# Reading a nanobody interface on bacteriohemerythrin

The target is a bacteriohemerythrin from a Burkholderiaceae bacterium: MTHFVWTNNLNTGQPFIDEDHRKLVSMINTFHEFIEQGKGRDVTGKVLDNLITYYNVHFAREEMEMQRISYPLLEEHKQEHAGFIEEVTMLKKNFDSGATVNPVNVAHLLNDWLRNHIVKVDTKLAAALKAAK

The starting binder is a nanobody, numbered sequentially along its chain: DVQLVESGGGLVQAGGSLGLSCAASGTIGDRSPMGWYRQAPGKQREMVATSFRSGLTVYADSAKGRFTISRDNAKNTVYLQMNSLKPEDTAVYYCNYVKFSSGRGPKNYWGQGTQVTVSS

Backbone model:
């Protein structure tokens, strides 16, 4: 499992968005470090709780900005956010009920979703925020 | 809408194996979870295995090491290979698809079920 590596194409140019994304990356990489120590299963539940909490705060900030500027893709962007939260919530529910969950695969899901969301969806919002100044 | 059709159930002796398949039709998000649940008489439906859109798989403890879920996204089909079957595995097995971002939370779709009976 490869740590999440920050690349320049992840920088949106919007300070609050970029700072929130760096925090999420830090949380994911801390999880990877626990997996390398053999502690992945022990911490998976706490990681999912913390990420759900932080993602909801981050998404609320993005959605407030979308409303402020009357962002044309607001509904599509909100659906991406809601879908991810629903997916992680389902995974947390399964974990809490005693299901076997591979921590390496959880880290892979988190890496892929965050990278794809930033590159494909958040960059469009960042451009719209810049244009609305 | 989504329609799910299970196949592969039947009668098998303890220690034997069965493979289940579930073909999905209709409008399918290629990233939404698909999985298998089961319901024994007088019991609640319980998760057996789920394949998430990332390739992440989740198993109930009762299935770990014996069952394998796999997925063919080109065919919209999910499979459950069940080995080392026990009489306790006797149940109706249901295919499940979860659609996220429906505006009212996740929506579950279910197949009609296929009976698995494991004799001692």
């Amino acid at each position: 499992m490869t740590h999440f590596v920050w690349t320049n194409n992840l920088n949106t140019g919007q300070p609050f968005i970029d700072e929130d994304h760096r925090k999420l990356v830090s949380m994911i990489n801390t999880f990877h470090e626990f997996i390398e120590q053999g502690k992945g299963r022990d911490v998976t539940g706490k990681v999912l709780d913390n990420l759900i909490t932080y993602y909801n705060v981050h998404f609320a900030r993005e959605e407030m900005e979308m409303q402020r500027i009357s962002y044309p893709l607001l509904e599509e962007h909100k659906q991406e956010h809601a879908g991810f939260i629903e997916e992680v919530t389902m995974l947390k529910k399964n974990f809490d009920s005693g299901a076997t969950v591979n921590p390496v695969n959880v880290a892979h899901l988190l890496n892929d979703w965050l990278r794809n969301h930033i590159v494909k969806v958040d960059t469009k919002l960042a451009a719209a925020l810049k244009a609305a100044k | 809408d989504v329609q799910l059709v299970e196949s592969g159930g039947g009668l098998v002796q303890a220690g034997g194996s069965l493979g289940l398949s579930c073909a999905a039709s209709g409008t399918i998000g290629d990233r939404s979870p698909m999985g298998w649940y089961r319901q024994a008489p007088g019991k609640q439906r319980e998760m057996v295995a789920t394949s998430f859109r990332s390739g992440l798989t989740v198993y109930a403890d009762s299935a770990k090491g014996r069952f394998t879920i796999s997925r063919d996204n080109a065919k919209n089909t999910v499979y459950l290979q069940m080995n080392s079957l026990k009489p306790e595995d006797t149940a109706v097995y249901y295919c499940n698809y979860v659609k996220f971002s429906s505006g009212r939370g996740p929506k579950n779709y279910w197949g009609q079920g296929t009976q698995v009976t494991v004799s001692s």

The site spans a target helix bearing E86, E87, M90, L91 and N94, a loop around T100, and a helical stretch from N105 to N116. All structures and binding changes here come from computation, with nothing measured in the lab. Each step makes replacements in the incumbent, the best design so far.

## P33V + L56E + F100L

The binder's P33 (CDR1) rests on target M90, L56 (CDR2) on target L91, N105 and V106, and F100 (CDR3) on target E86, E87 and M90. How does this variant bind compared with the starting design?

It is predicted to bind far more weakly, with no reliable placement on the target. Putting a charge against L91 and V106 could be costly, as could losing an aromatic ring, but these effects cannot be separated.

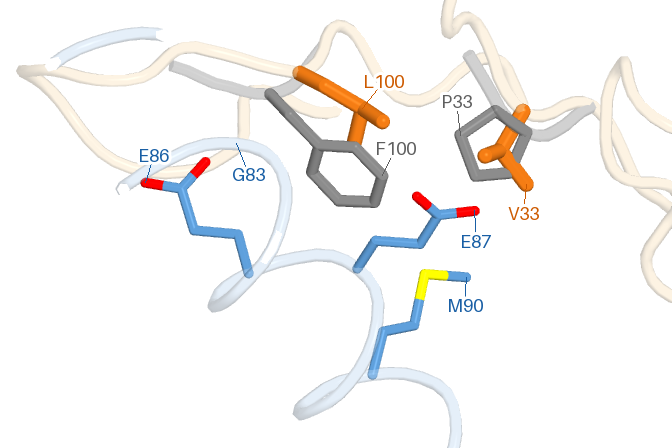
F100L and P33V overlaid on the earlier pose near target E86, E87 and M90, with old side chains gray, new ones orange and target residues blue. Throughout, dashed lines are the polar contacts of just the one model drawn; the text follows the consensus of the predictions, so the two can differ.

## T57L

In CDR2, the binder's T57 only grazes target T100. Following T57L, how does binding compare?

It is predicted to be better, and T57L is carried forward. Leucine brushes target T100 and V101, but such faint contacts do little to explain the gain.

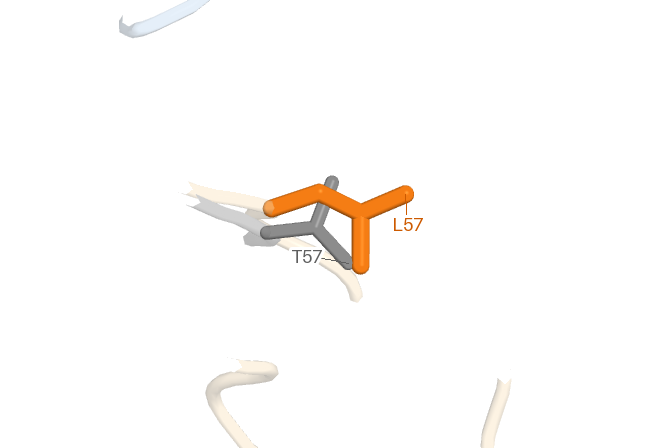
T57L, with no target residue close enough to be drawn.

## L56I + V98I + F100K

The binder's L56 lies against target L91, N105 and V106, and V98 (CDR3) against target M90. Binder F100 covers target G83, E86, E87 and M90. What is the verdict on these replacements?

They are strongly detrimental in the prediction, leaving no trustworthy pose. Lysine might seem a natural partner for the glutamates, but it lacks a ring's broad packing surface. Either isoleucine could also fit poorly.

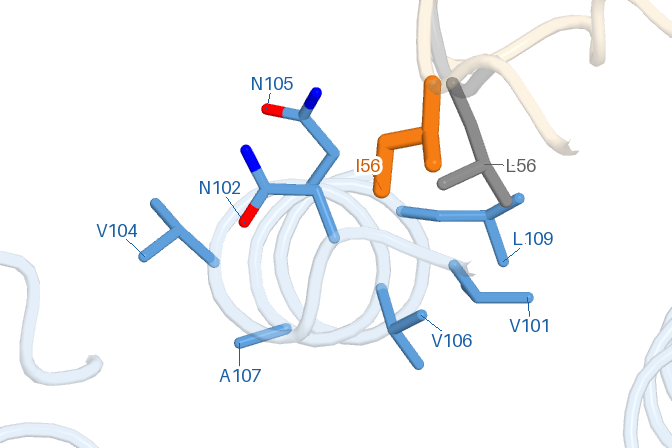
L56I overlaid on the earlier pose near target N105, V106 and L109.

## F52Y + V98I + G105A

The binder's F52 (CDR2) meets target E87 and L91, V98 meets target M90, and G105 (CDR3) skims target E86. Were the binder to carry these replacements, how would it fare?

Likely far worse than the incumbent, and its position becomes uncertain. Each replacement adds only a hydroxyl or a carbon, which suggests a snug fit somewhere without showing where.

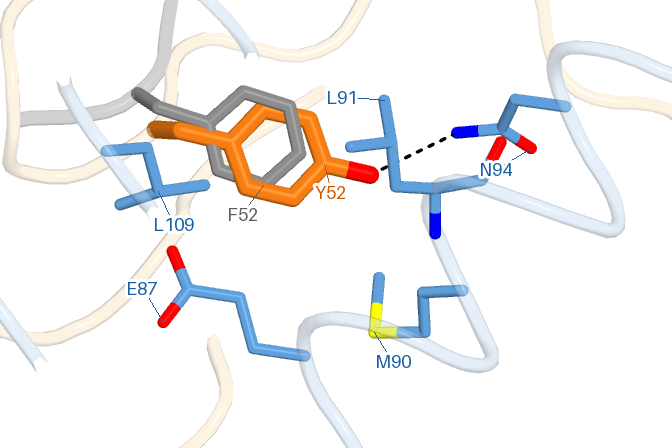
F52Y near target E87, M90 and L91.

## V58A + S101G + S102G

The binder's V58 (CDR2) contacts target N94 and V101. In CDR3, S101 touches target Q79 and hydrogen-bonds to its backbone, while its own backbone bonds to target E86. Binder S102 has no lasting contact. Is it true that this variant and the incumbent bind about equally?

No, the variant is predicted to bind better, and all three replacements stay. A58 only skirts target N94 and A99 to V101. G101 gives up Q79 but keeps the E86 bond, which needs no side chain. Smaller residues may let the loops settle more comfortably, though none can be credited individually.

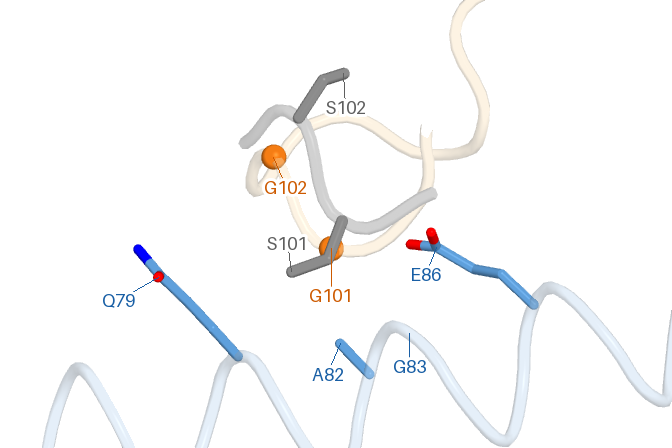
S101G and S102G near target Q79, G83 and E86.

## F52L

The binder's F52 now presses against target E87, M90 and L91. Is F52L expected to keep, gain or lose binding?

It is likely to lose a great deal, and no dependable pose emerges. Leucine is also hydrophobic, so the ring's size and flat shape probably matter here.

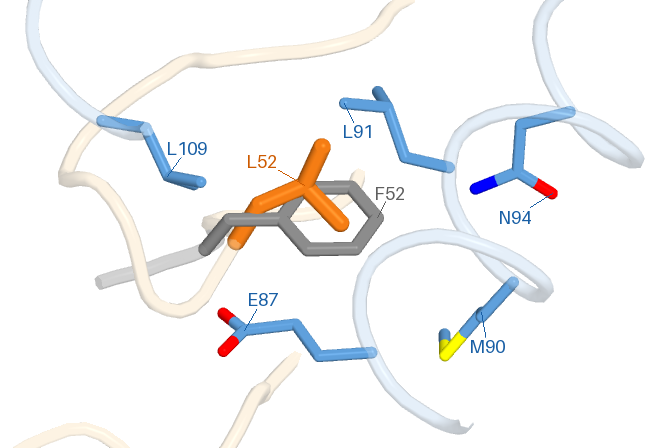
F52L overlaid on the earlier pose near target E87, M90 and L91.

## G55L + G105R

The binder's G55 (CDR2) lightly touches target N105, and its G105 lightly touches target E86. How does the variant bind compared with the incumbent?

It is predicted to bind about as well, so the incumbent stays. The backbone of L55 hydrogen-bonds to target N105, R105 still only grazes E86, and binder F52 loses its packing on E87. These peripheral positions seem to accept bulk without a net benefit.

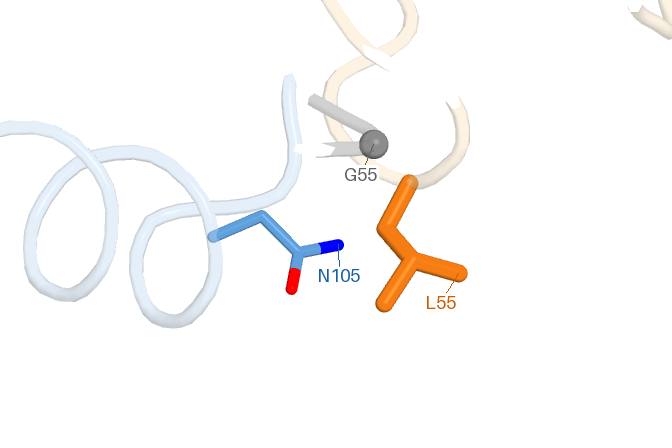
G55L beside target N105.

## R53H + Y59I + F100Y

In CDR2, the binder's R53 packs against target E87 and forms a salt bridge with it, while Y59 pairs backbones with target T100. Binder F100 spans target G83, E86, E87 and M90. Following these replacements, how does binding compare?

It is predicted to be far worse. H53 trades the salt bridge for a backbone hydrogen bond to E87 and touches target L109. I59 keeps the backbone pairing, and binder D61 gains a hydrogen bond to T100. Y100 no longer reaches M90, a plausible cost, although the other replacements may contribute.

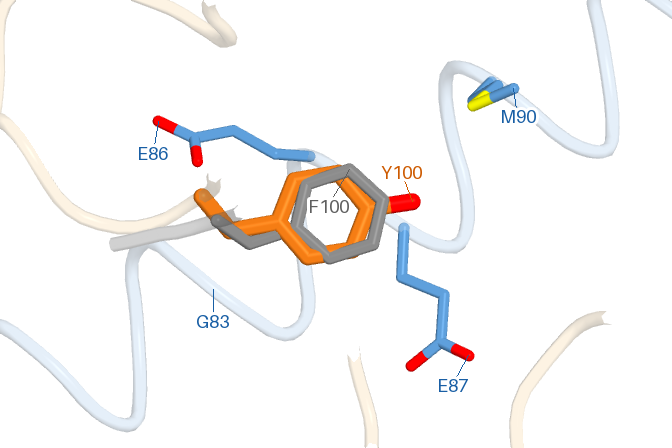
F100Y near target G83, E86, E87 and M90.

## F100H

The binder's F100 lies along the target helix from G83 to M90. What is the verdict on histidine here?

The prediction is strongly detrimental, with no settled pose. A smaller, more polar ring probably makes a poorer cover for M90 and the carbon portions of the glutamates.

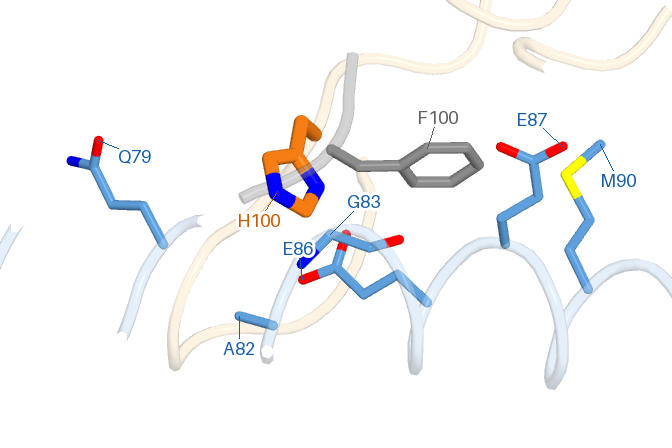
F100H near target G83, E86, E87 and M90.

## S54W + A58Y

In CDR2, the binder's S54 touches target L109, while A58 sits loosely by target N94 and A99 to V101. Were both to become aromatic, how would the binder fare?

Likely far worse, and it cannot be placed reliably. One or both rings may be too large for the available space.

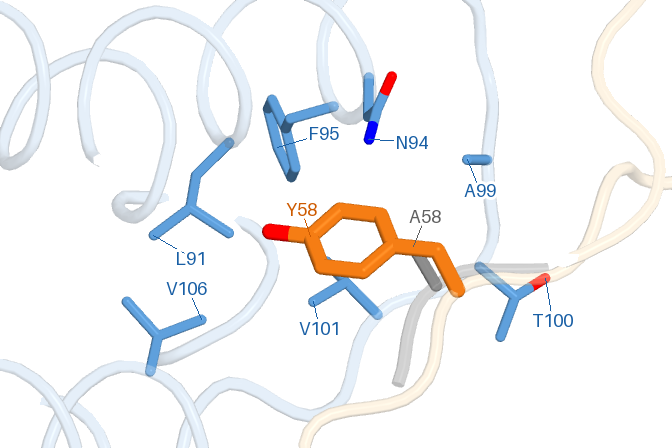
A58Y near target N94, T100 and V101.

## F100R

The binder's F100 touches target E86 and E87 as well as G83 and M90. Is it true that an arginine variant binds about as well as the incumbent?

No, it is predicted to bind far worse and has no convincing pose. Opposite charge apparently cannot substitute for phenylalanine's nonpolar face, even beside acidic residues.

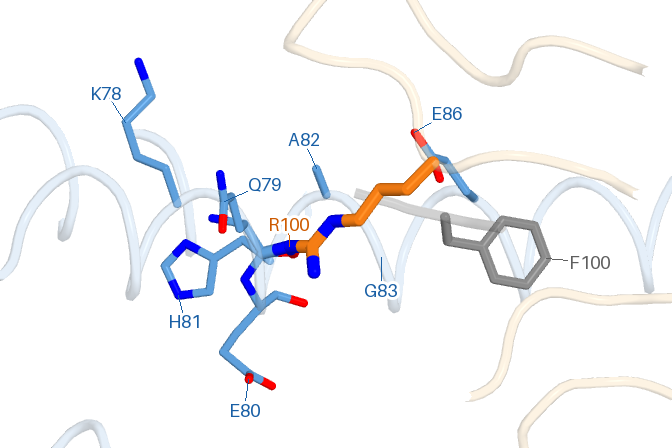
F100R near target Q79, G83 and E86.

## R53N + F100R

The binder's R53 forms its salt bridge with target E87, which binder F100 also contacts along with G83, E86 and M90. Is this pair expected to keep, gain or lose binding?

It is likely to lose heavily, again without a credible pose. F100R does that alone, so we learn little about asparagine except that it offers no rescue.

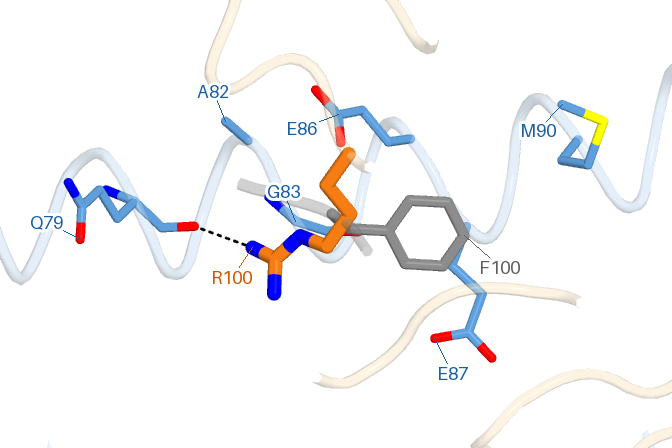
F100R near target E86, E87 and M90.

## G29S + R53S

The binder's G29 (CDR1) makes no persistent target contact, while R53 packs and pairs its charge with target E87. How does this variant bind compared with the incumbent?

It is predicted to bind more tightly, and both replacements are kept. S29 stays out of contact. S53 hydrogen-bonds to E87 through both backbone and side chain, and binder S54 gains a hydrogen bond to target D112. The salt bridge is thus dispensable. Compact polar contacts may suit this spot better, though an indirect effect of G29S remains possible.

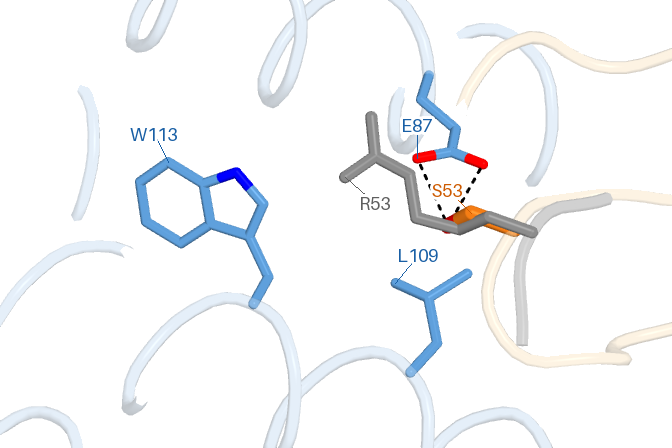
R53S near target E87, L109 and W113.

## F52S

The binder's F52 still sits against target E87, M90 and L91. Following F52S, how does binding compare?

It is predicted to be far worse, with the pose left unresolved. Serine probably leaves the nonpolar patch uncovered, in keeping with the result for leucine.

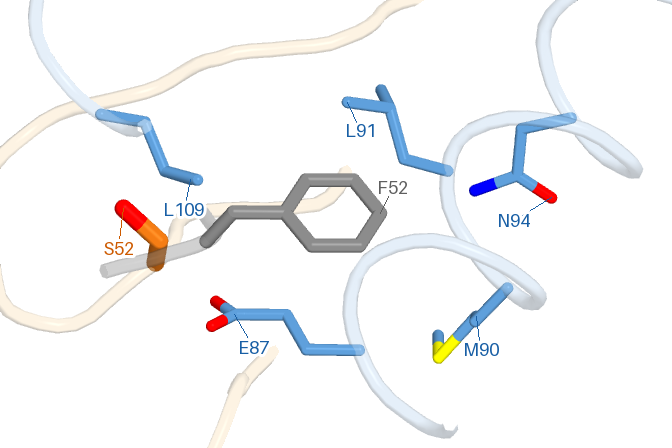
F52S overlaid on the earlier pose near target E87, M90 and L91.

## F52W + Y59F

The binder's F52 contacts target E87, M90 and L91, and Y59 bonds backbone to backbone with target T100. What is the verdict on these aromatic exchanges?

They are predicted to be strongly detrimental. W52 still packs against M90 and L91 and hydrogen-bonds to E87, while F59 preserves the backbone pairing. However, binder S53 loses its bonds to E87, and framework M47 loses contact with target N94. The larger ring may displace its neighbors, but Y59F could share the blame.

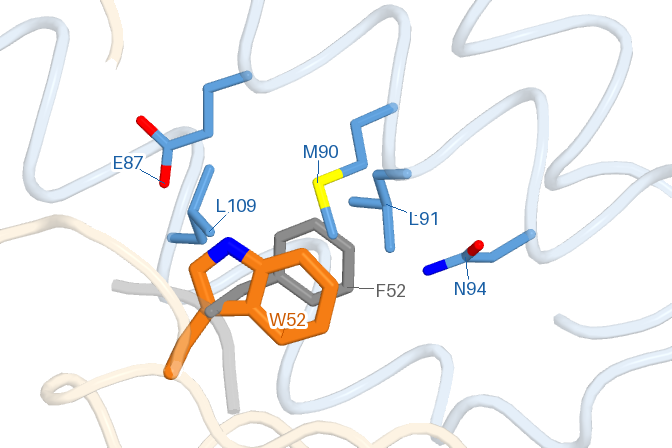
F52W near target E87, M90 and L91.

## What this target wants

The best design carries G29S + R53S + T57L + V58A + S101G + S102G. It has a confidently modelled interface and is predicted to bind far better than the start.

Its sequence is: DVQLVESGGGLVQAGGSLGLSCAASGTISDRSPMGWYRQAPGKQREMVATSFSSGLLAYADSAKGRFTISRDNAKNTVYLQMNSLKPEDTAVYYCNYVKFGGGRGPKNYWGQGTQVTVSS

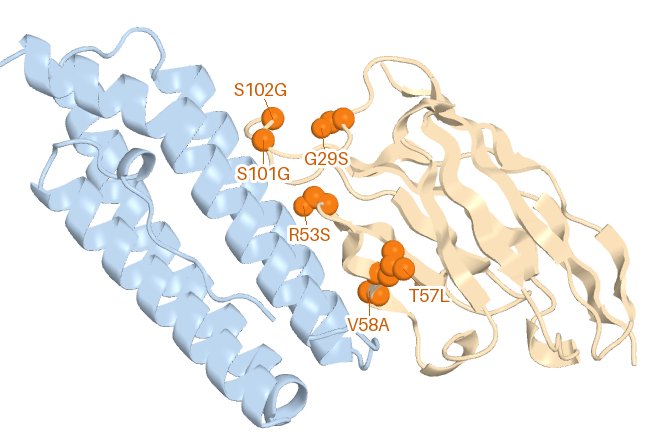
The final complex, with the target pale blue, the binder pale orange and side chains that differ from the start as orange spheres.

The predictions favor phenylalanine at binder positions 52 and 100, covering target M90, L91 and the neighboring glutamates. Every variant replacing either fares far worse, with single replacements giving the clearest evidence. Binder P33 and V98 add nonpolar packing on M90, and L56 reaches target L91, V106 and L109, although none of these is tested alone.

Around this core, the models favor serines at binder 53 and 54, bonding to target E87 and D112, leucine at 57, and small residues at 58, 101 and 102. Backbone hydrogen bonds tie binder Y59 to target T100 and binder G101 to target E86.

The predictions argue against shrinking the ring at 52, placing a polar or positive residue at 100, or enlarging 54 and 58 together. On this partly acidic surface, they favor close nonpolar packing bordered by hydrogen bonds.